Engineer: Which surface of the target does the binder cover?

Analyst: The target is an AraC family transcriptional regulator from Eubacteriales, possibly just one domain. The binder, an antibody Fv, initially covers a largely hydrophobic patch of helix and loop, plus part of the C-terminal tail. All structures and binding changes here are computational predictions, not observations.

Engineer: The target sequence is MEDATQFFNEHFAEDFSIEDYTQSRHVSTCWFIRSFKRYNDVTPMQYILNLRITNAKTLLRTTTFSVADVTAIVGYENPLYFSRLFKKQTGLPPSEFRNNHDVMFITKNDYEI

The starting Fv is VH: DVQLQESGPGLVKPSQSLSLTCSVTGYSITRGLFWNWIRQFPGNKLEWMGYILSFGVTVYNPSLKNRVSITRDTSKNQFFLKLNSVTAEDTARYYCTRSERGFDYWGQGTLVTVSA VL: DIVMTQSQKFMSTSVGDRVSITCKASQNVNKYVAWYQQKPGQSPKLLIYSASNRYTGVPDRFTGSGSGTDFTLTINNMKSEDLADYFCQQDYGLLFTFGAGTKLELK

Modelled complex:
Amino acid sequence: MEDATQFFNEHFAEDFSIEDYTQSRHVSTCWFIRSFKRYNDVTPMQYILNLRITNAKTLLRTTTFSVADVTAIVGYENPLYFSRLFKKQTGLPPSEFRNNHDVMFITKNDYEI
Amino acid sequence: DVQLQESGPGLVKPSQSLSLTCSVTGYSITRGLFWNWIRQFPGNKLEWMGYILSFGVTVYNPSLKNRVSITRDTSKNQFFLKLNSVTAEDTARYYCTRSERGFDYWGQGTLVTVSA
Amino acid sequence: DIVMTQSQKFMSTSVGDRVSITCKASQNVNKYVAWYQQKPGQSPKLLIYSASNRYTGVPDRFTGSGSGTDFTLTINNMKSEDLADYFCQQDYGLLFTFGAGTKLELK
């Protein structure tokens, strides 16, 4: 399971499927999802979602990237879908999240830990 | 104290690939924000080539699209430049840098000459 | 692409002078411009970021100003160690671009 989390940490923004991952490792997808959830308390897809949202927050706070660019960088094609997902996960749409968090003085080190 | 050091061949033949390594000490490449490659041509013109973000996503200068790739090995705290199909116009001093607001840490740079 | 133009490639100056180096962006980059000094045989060094913030250790005779498209690096009380190449650079958005540089020379 540590190998899987390391792989996801490195590749979360790519267009890949859990099935492609498990096929390349010669393991059952069903077994992998159950085992991953037991080890990490979340499904592989929820783990990837959390990585994407966390890094989107960091980009919104620390860069001048557009919401469309942040969307693409963290692995989504549709900015409108991403905005709804981001709001669902954080409580604010991306543009409002950026405006509210300028006063938090977030540094690059915060998103790496 | 953060240090960046470029390494790799100083001479590359036309049509081959240029490969460079940036070795970083005193700071993790999984921290910070932008880990860049920048080159300086004869005549001192600077060109940003691309970066790898601290979480592994890459962005490249569109003028180098299809020729440049940047990768990393976080276990060695290194990131790499590969530039394909080189010509004499790729002769330059190549720097690796870190940035957040501005390029605040630079390697010494390594001269790469492309010649038959 | 955002083009950064330094219209003067060379500037002649004397010790003690007030020198202003200009940089123009091809579109609005807000305040997101940095300035670098490069002496022969050395890597560039960051002087100013976000148009007007001096980087750590930079003497206060170096000041940056501007926003939008027009940016200026000013050296008050020019010293002989300030003879160098100076570059502007924008970091607005995804892509970074540099100006062509301005070389300060003695008269």

Numbering is sequential along each chain, with no antibody scheme. Binder residues carry VH or VL, and the rest are the target's. With the starting Fv as the reference, what does VH Tyr51Phe do?

Analyst: VH Tyr51, in CDR-H2, only grazes Phe65. The substitution brings a large predicted loss, and the complex cannot be placed reliably. The hydroxyl may matter to this loop, but the contacts don't show how.

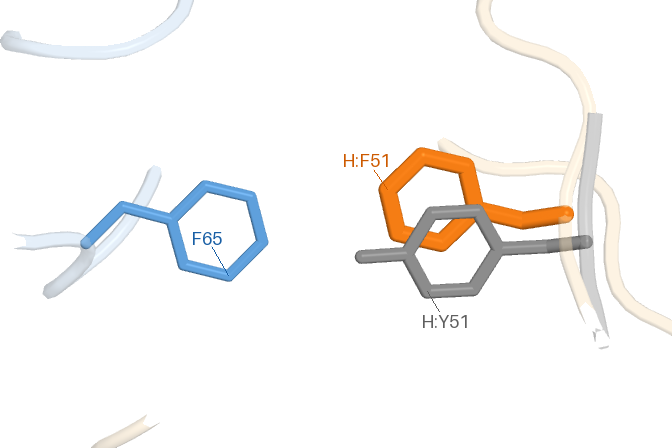
VH Tyr51Phe beside target Phe65, with the old side chain gray, the new one orange and the target blue. These views use one predicted model apiece and draw its polar contacts as dashes; the text follows the consensus of the predictions, so the two can differ.

Engineer: What about VH Arg101Asp?

Analyst: This CDR-H3 arginine hydrogen-bonds to the backbone of Thr62. The design ranks far lower, with no dependable binding position. Aspartate is shorter and oppositely charged, and probably cannot replace arginine as a donor to a backbone carbonyl.

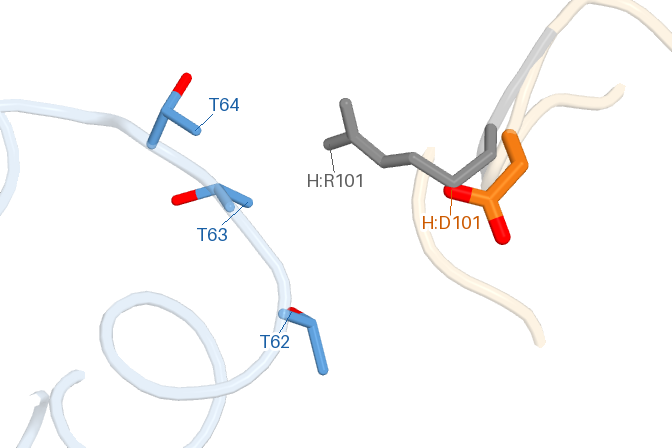
VH Arg101Asp with target Thr62, Thr63 and Thr64.

Engineer: And VH Ser54Arg?

Analyst: In CDR-H2, the serine rests against Tyr111 and hydrogen-bonds to it. The predicted effect is negative, and the pose becomes uncertain. Arginine may be too bulky where a small hydroxyl fits.

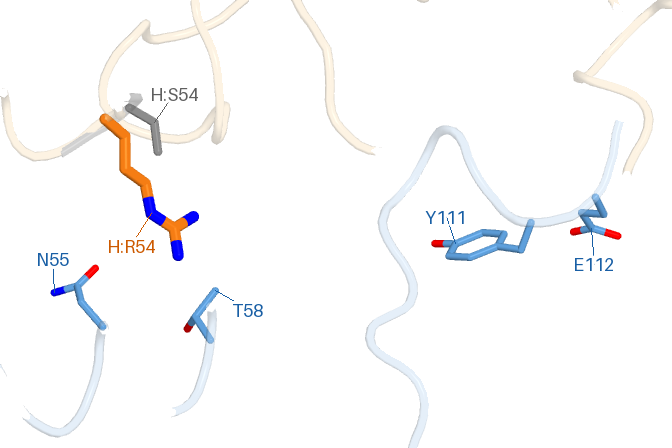
VH Ser54Arg with target Asn55, Thr58, Tyr111 and Glu112.

Engineer: How does VH Glu100Asp fare?

Analyst: The glutamate, in CDR-H3, hydrogen-bonds to the backbone of Lys108. Predicted affinity is much lower, and no clear pose emerges. Aspartate keeps the charge but is one carbon shorter, so reach is a likely problem.

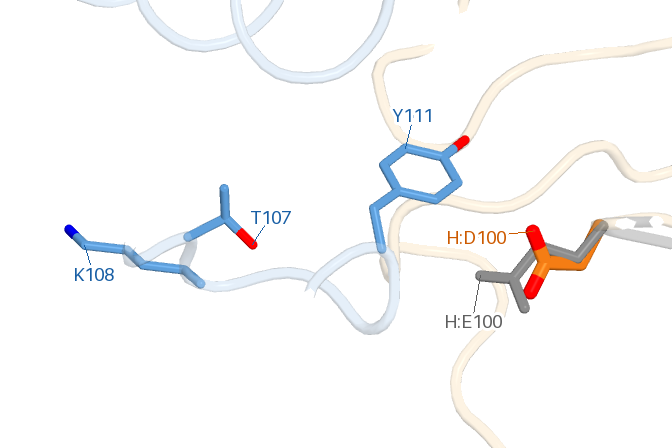
VH Glu100Asp with target Thr107, Lys108 and Tyr111.

Engineer: What happens with VH Leu33Lys + Tyr51His + Val57Glu?

Analyst: VH Leu33 in CDR-H1 lies against Tyr111, VH Tyr51 skims Phe65, and VH Val57 in CDR-H2 leans on Ile73. The combination is predicted to be very harmful, leaving the binding position unresolved. Charges at hydrophobic contacts are plausibly costly, though no substitution can be blamed individually.

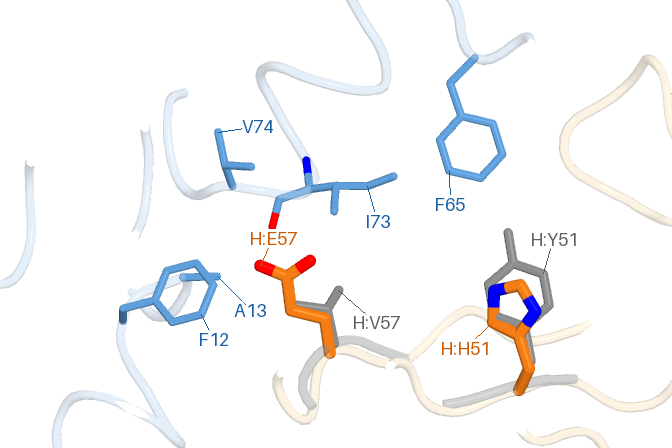
VH Val57Glu and Tyr51His laid onto the reference pose, with target Phe12, Ala13, Phe65, Ile73 and Val74.

Engineer: What does VH Gly32Leu do?

Analyst: This CDR-H1 glycine makes only slight contact with Tyr111. The design ranks higher and becomes the reference. The pose shifts, and the leucine just brushes Ile106. So light a contact hardly explains the gain, but replacing flexible glycine may steady the loop.

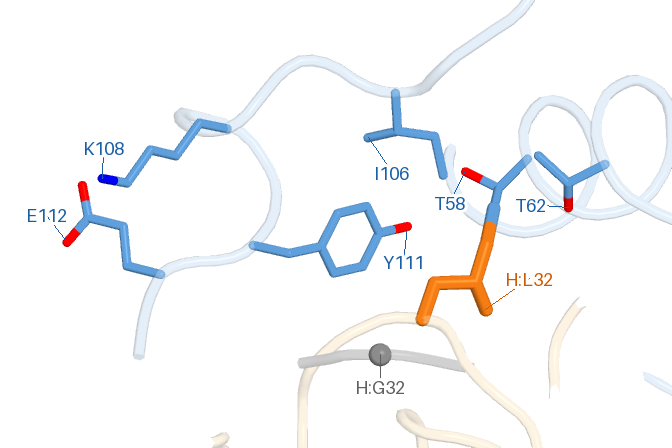
VH Gly32Leu with target Thr58, Thr62, Ile106, Lys108, Tyr111 and Glu112.

Engineer: And VH Val57Thr on that reference?

Analyst: The valine sits against Ile73. The result is a large predicted loss, without a trustworthy pose. Threonine swaps a methyl for a hydroxyl, which may lack a partner in these surroundings.

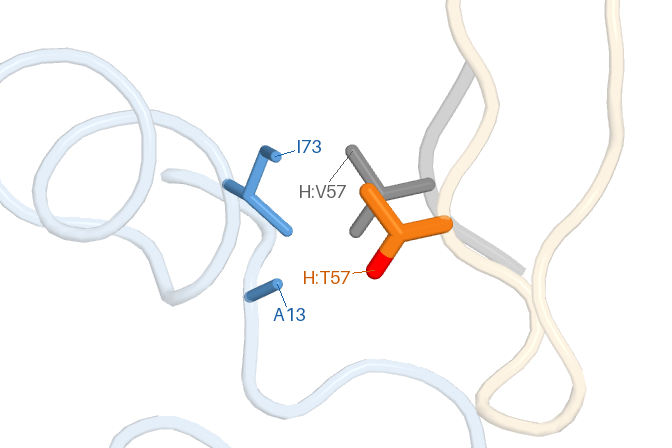
VH Val57Thr with target Ala13 and Ile73.

Engineer: What about VL Leu94His?

Analyst: This CDR-L3 leucine nestles against Phe65 and Asp69. The predicted effect is strongly negative, and the placement is unreliable. Histidine is flatter and more polar, and probably fits Phe65 less well.

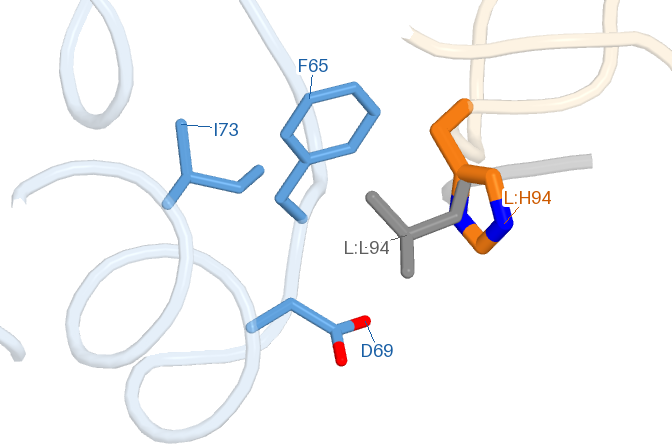
VL Leu94His with target Phe65, Asp69 and Ile73.

Engineer: How does VH Tyr51Trp + VH Val57Thr + VL Tyr32Val fare?

Analyst: VH Tyr51 grazes Phe65, VH Val57 touches Ile73, and VL Tyr32 in CDR-L1 rests on Thr64. Together the substitutions are predicted to be helpful, and this design becomes the reference.

The pose shifts. The tryptophan spans Phe65 and Ile73, the threonine keeps its Ile73 contact and hydrogen-bonds to that residue's backbone, and the valine still meets Thr64. VH Leu32 gains Leu59, while VH Phe55 gives up Leu59 and gains Glu10 and Ala13. VL Gly93 loses its backbone hydrogen bond to Thr64.

The larger ring may seat the loop so that the threonine hydroxyl finds a partner. No substitution can take sole credit, but VH Val57Thr, predicted to be harmful alone, evidently depends on context.

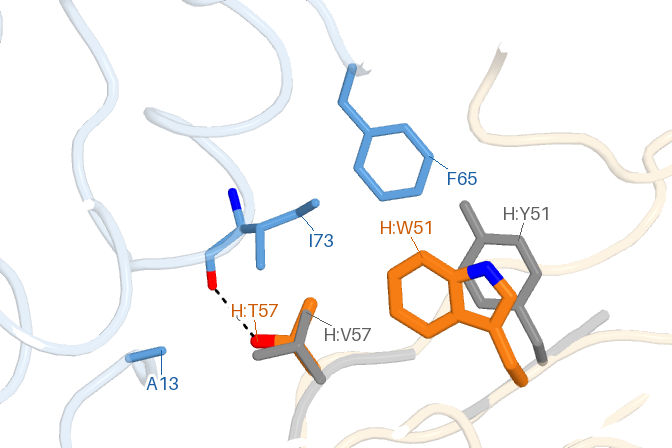
VH Val57Thr and Tyr51Trp with target Ala13, Phe65 and Ile73.

Engineer: What happens with VH Leu32Gly + Glu100Leu + Arg101Gly?

Analyst: VH Leu32 now lies against Asn55, Thr58 and Leu59, while neither CDR-H3 residue holds a steady target contact. The design ranks far lower, and its pose is undetermined. Losing the leucine's contacts could contribute, as could loosening the loops with glycines, but the effects cannot be separated.

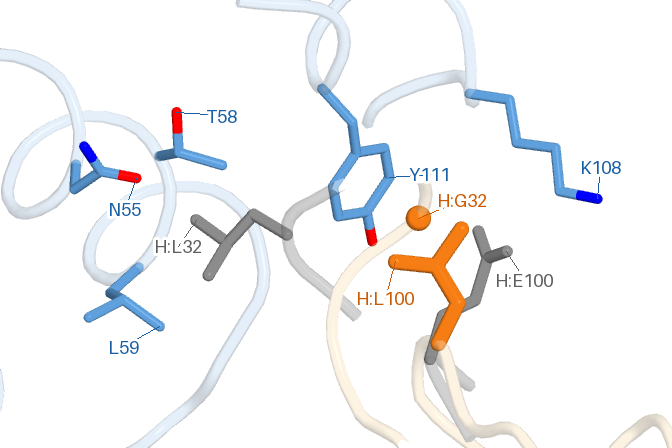
VH Leu32Gly and Glu100Leu laid onto the reference pose, with target Asn55, Thr58, Leu59, Lys108 and Tyr111.

Engineer: And VH Trp51Lys?

Analyst: The tryptophan covers Phe65 and Ile73. Predicted affinity is much lower, with no reliable pose. Lysine probably brings charge to a greasy spot while removing the broad ring. Given the phenylalanine result, aromaticity alone does not seem sufficient here either.

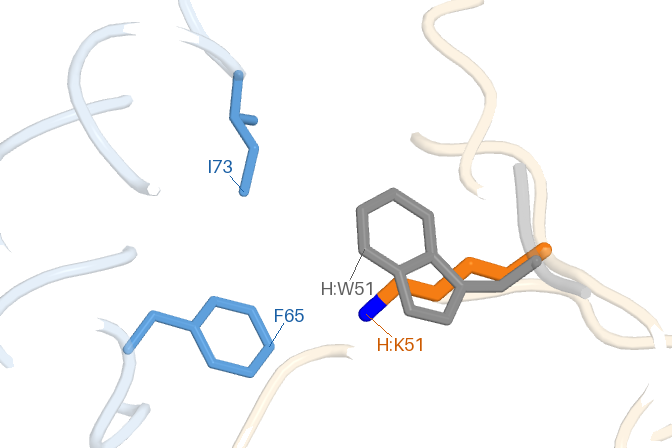
VH Trp51Lys laid onto the reference pose, with target Phe65 and Ile73.

Engineer: What does VL Asp91Ile do?

Analyst: This CDR-L3 aspartate lightly touches Thr64 and Phe65. There is a predicted gain, and the design becomes the reference. Isoleucine touches the same residues just as lightly, and VL Val32 loses its Thr64 contact, so the contacts don't explain it. Removing a charge near hydrophobic surface may help.

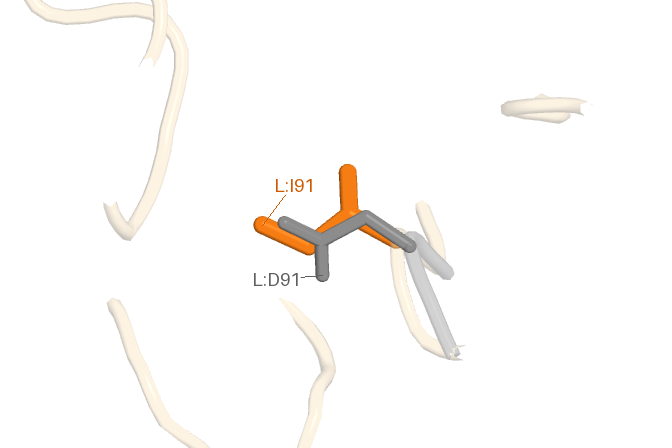
VL Asp91Ile, with no target residue close enough to be drawn.

Engineer: What about VH Phe55Tyr?

Analyst: This CDR-H2 ring sits among Glu10, Phe12, Ala13, Asn55 and Ile73. The substitution is predicted to be very harmful. Tyrosine keeps those neighbours except Asn55, and forms no hydrogen bond to the target. The pocket likely has little room for a hydroxyl, or buries it unpaired.

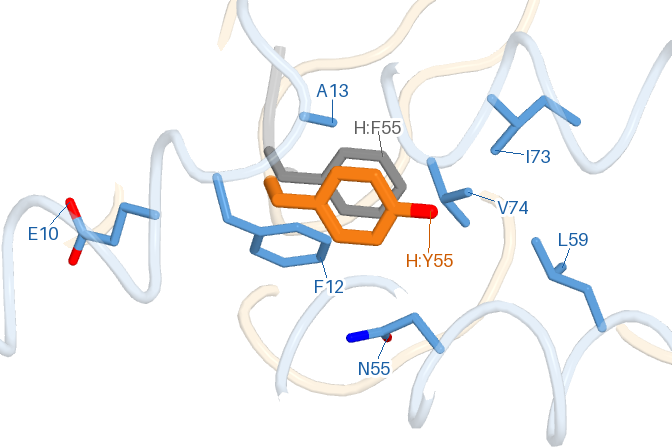
VH Phe55Tyr with target Glu10, Phe12, Ala13, Asn55, Leu59, Ile73 and Val74.

Engineer: How does VL Gly93Asn fare?

Analyst: The CDR-L3 glycine now only skims Phe65. The change is predicted to be harmless but no improvement, so the reference stays. Asparagine also skims Phe65, while VH Trp51 loses its contact with that residue. The position seems to have room for a small polar side chain.

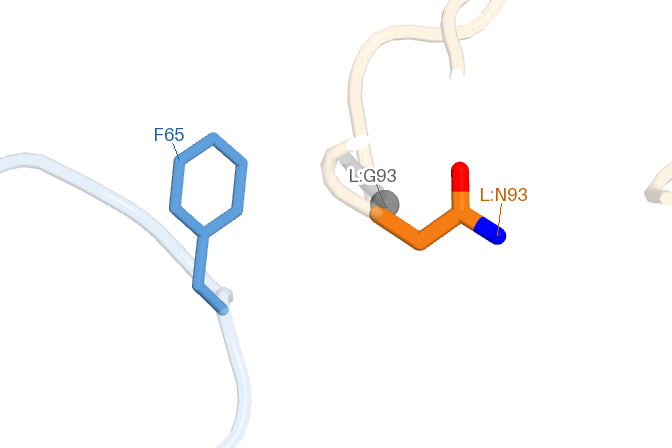
VL Gly93Asn with target Phe65.

Engineer: And VL Tyr92Leu?

Analyst: This CDR-L3 tyrosine lies against Thr64 and forms a backbone hydrogen bond with it. The design ranks lower. The hydrogen bond survives, but the close side-chain contact goes, the pose shifts, and VL Phe96 loses Phe65. The ring probably helps hold the loop in place.

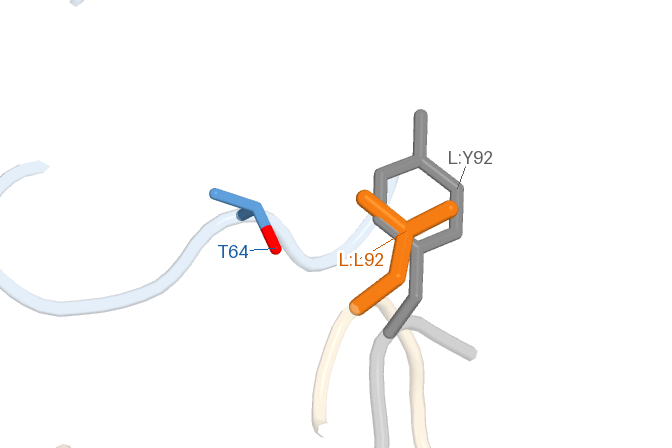
VL Tyr92Leu with target Thr64.

Engineer: Which design is best overall?

Analyst: The one carrying VH Gly32Leu + Tyr51Trp + Val57Thr and VL Tyr32Val + Asp91Ile. It ranks far higher than the start, and its interface is predicted with confidence.

Its sequence is VH: DVQLQESGPGLVKPSQSLSLTCSVTGYSITRLLFWNWIRQFPGNKLEWMGWILSFGTTVYNPSLKNRVSITRDTSKNQFFLKLNSVTAEDTARYYCTRSERGFDYWGQGTLVTVSA VL: DIVMTQSQKFMSTSVGDRVSITCKASQNVNKVVAWYQQKPGQSPKLLIYSASNRYTGVPDRFTGSGSGTDFTLTINNMKSEDLADYFCQQIYGLLFTFGAGTKLELK

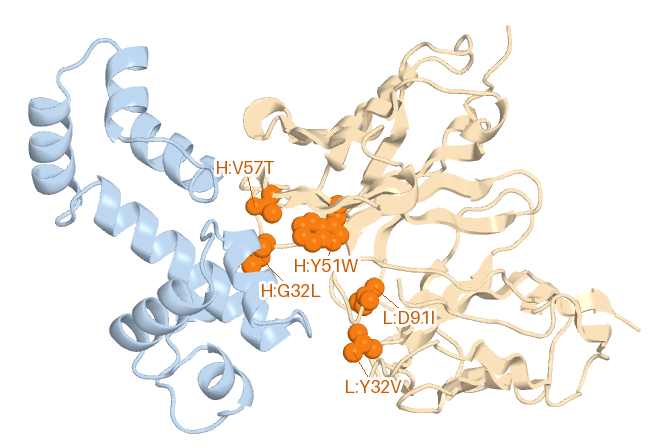
The whole final complex, target pale blue and binder pale orange, with side chains that differ from the start as orange spheres.

Engineer: So what does this target want from a binder?

Analyst: The predictions favor hydrophobic cover over Phe65 and Ile73. VH Trp51 spans both, with VH Phe34, VL Leu94 and VL Phe96 also against Phe65. They favor phenylalanine at VH 55, in the pocket by Phe12, and leucine at VH 32, against Thr58, Leu59 and Ile113. CDR-L3 does best with tyrosine at VL 92, against Thr64, and isoleucine rather than aspartate at VL 91.

Polar groups seem to fit where they have partners. VH Thr57 bonds to the Ile73 backbone, though it is favored only with its companion substitutions, and framework residues VH Arg72 and Thr74 bond to Glu10.

The predictions argue against lysine or phenylalanine at VH 51, a hydroxyl on the VH 55 ring, and histidine at VL 94. In the starting pose, they also disfavor arginine at VH 54 and aspartate at VH 100 or 101.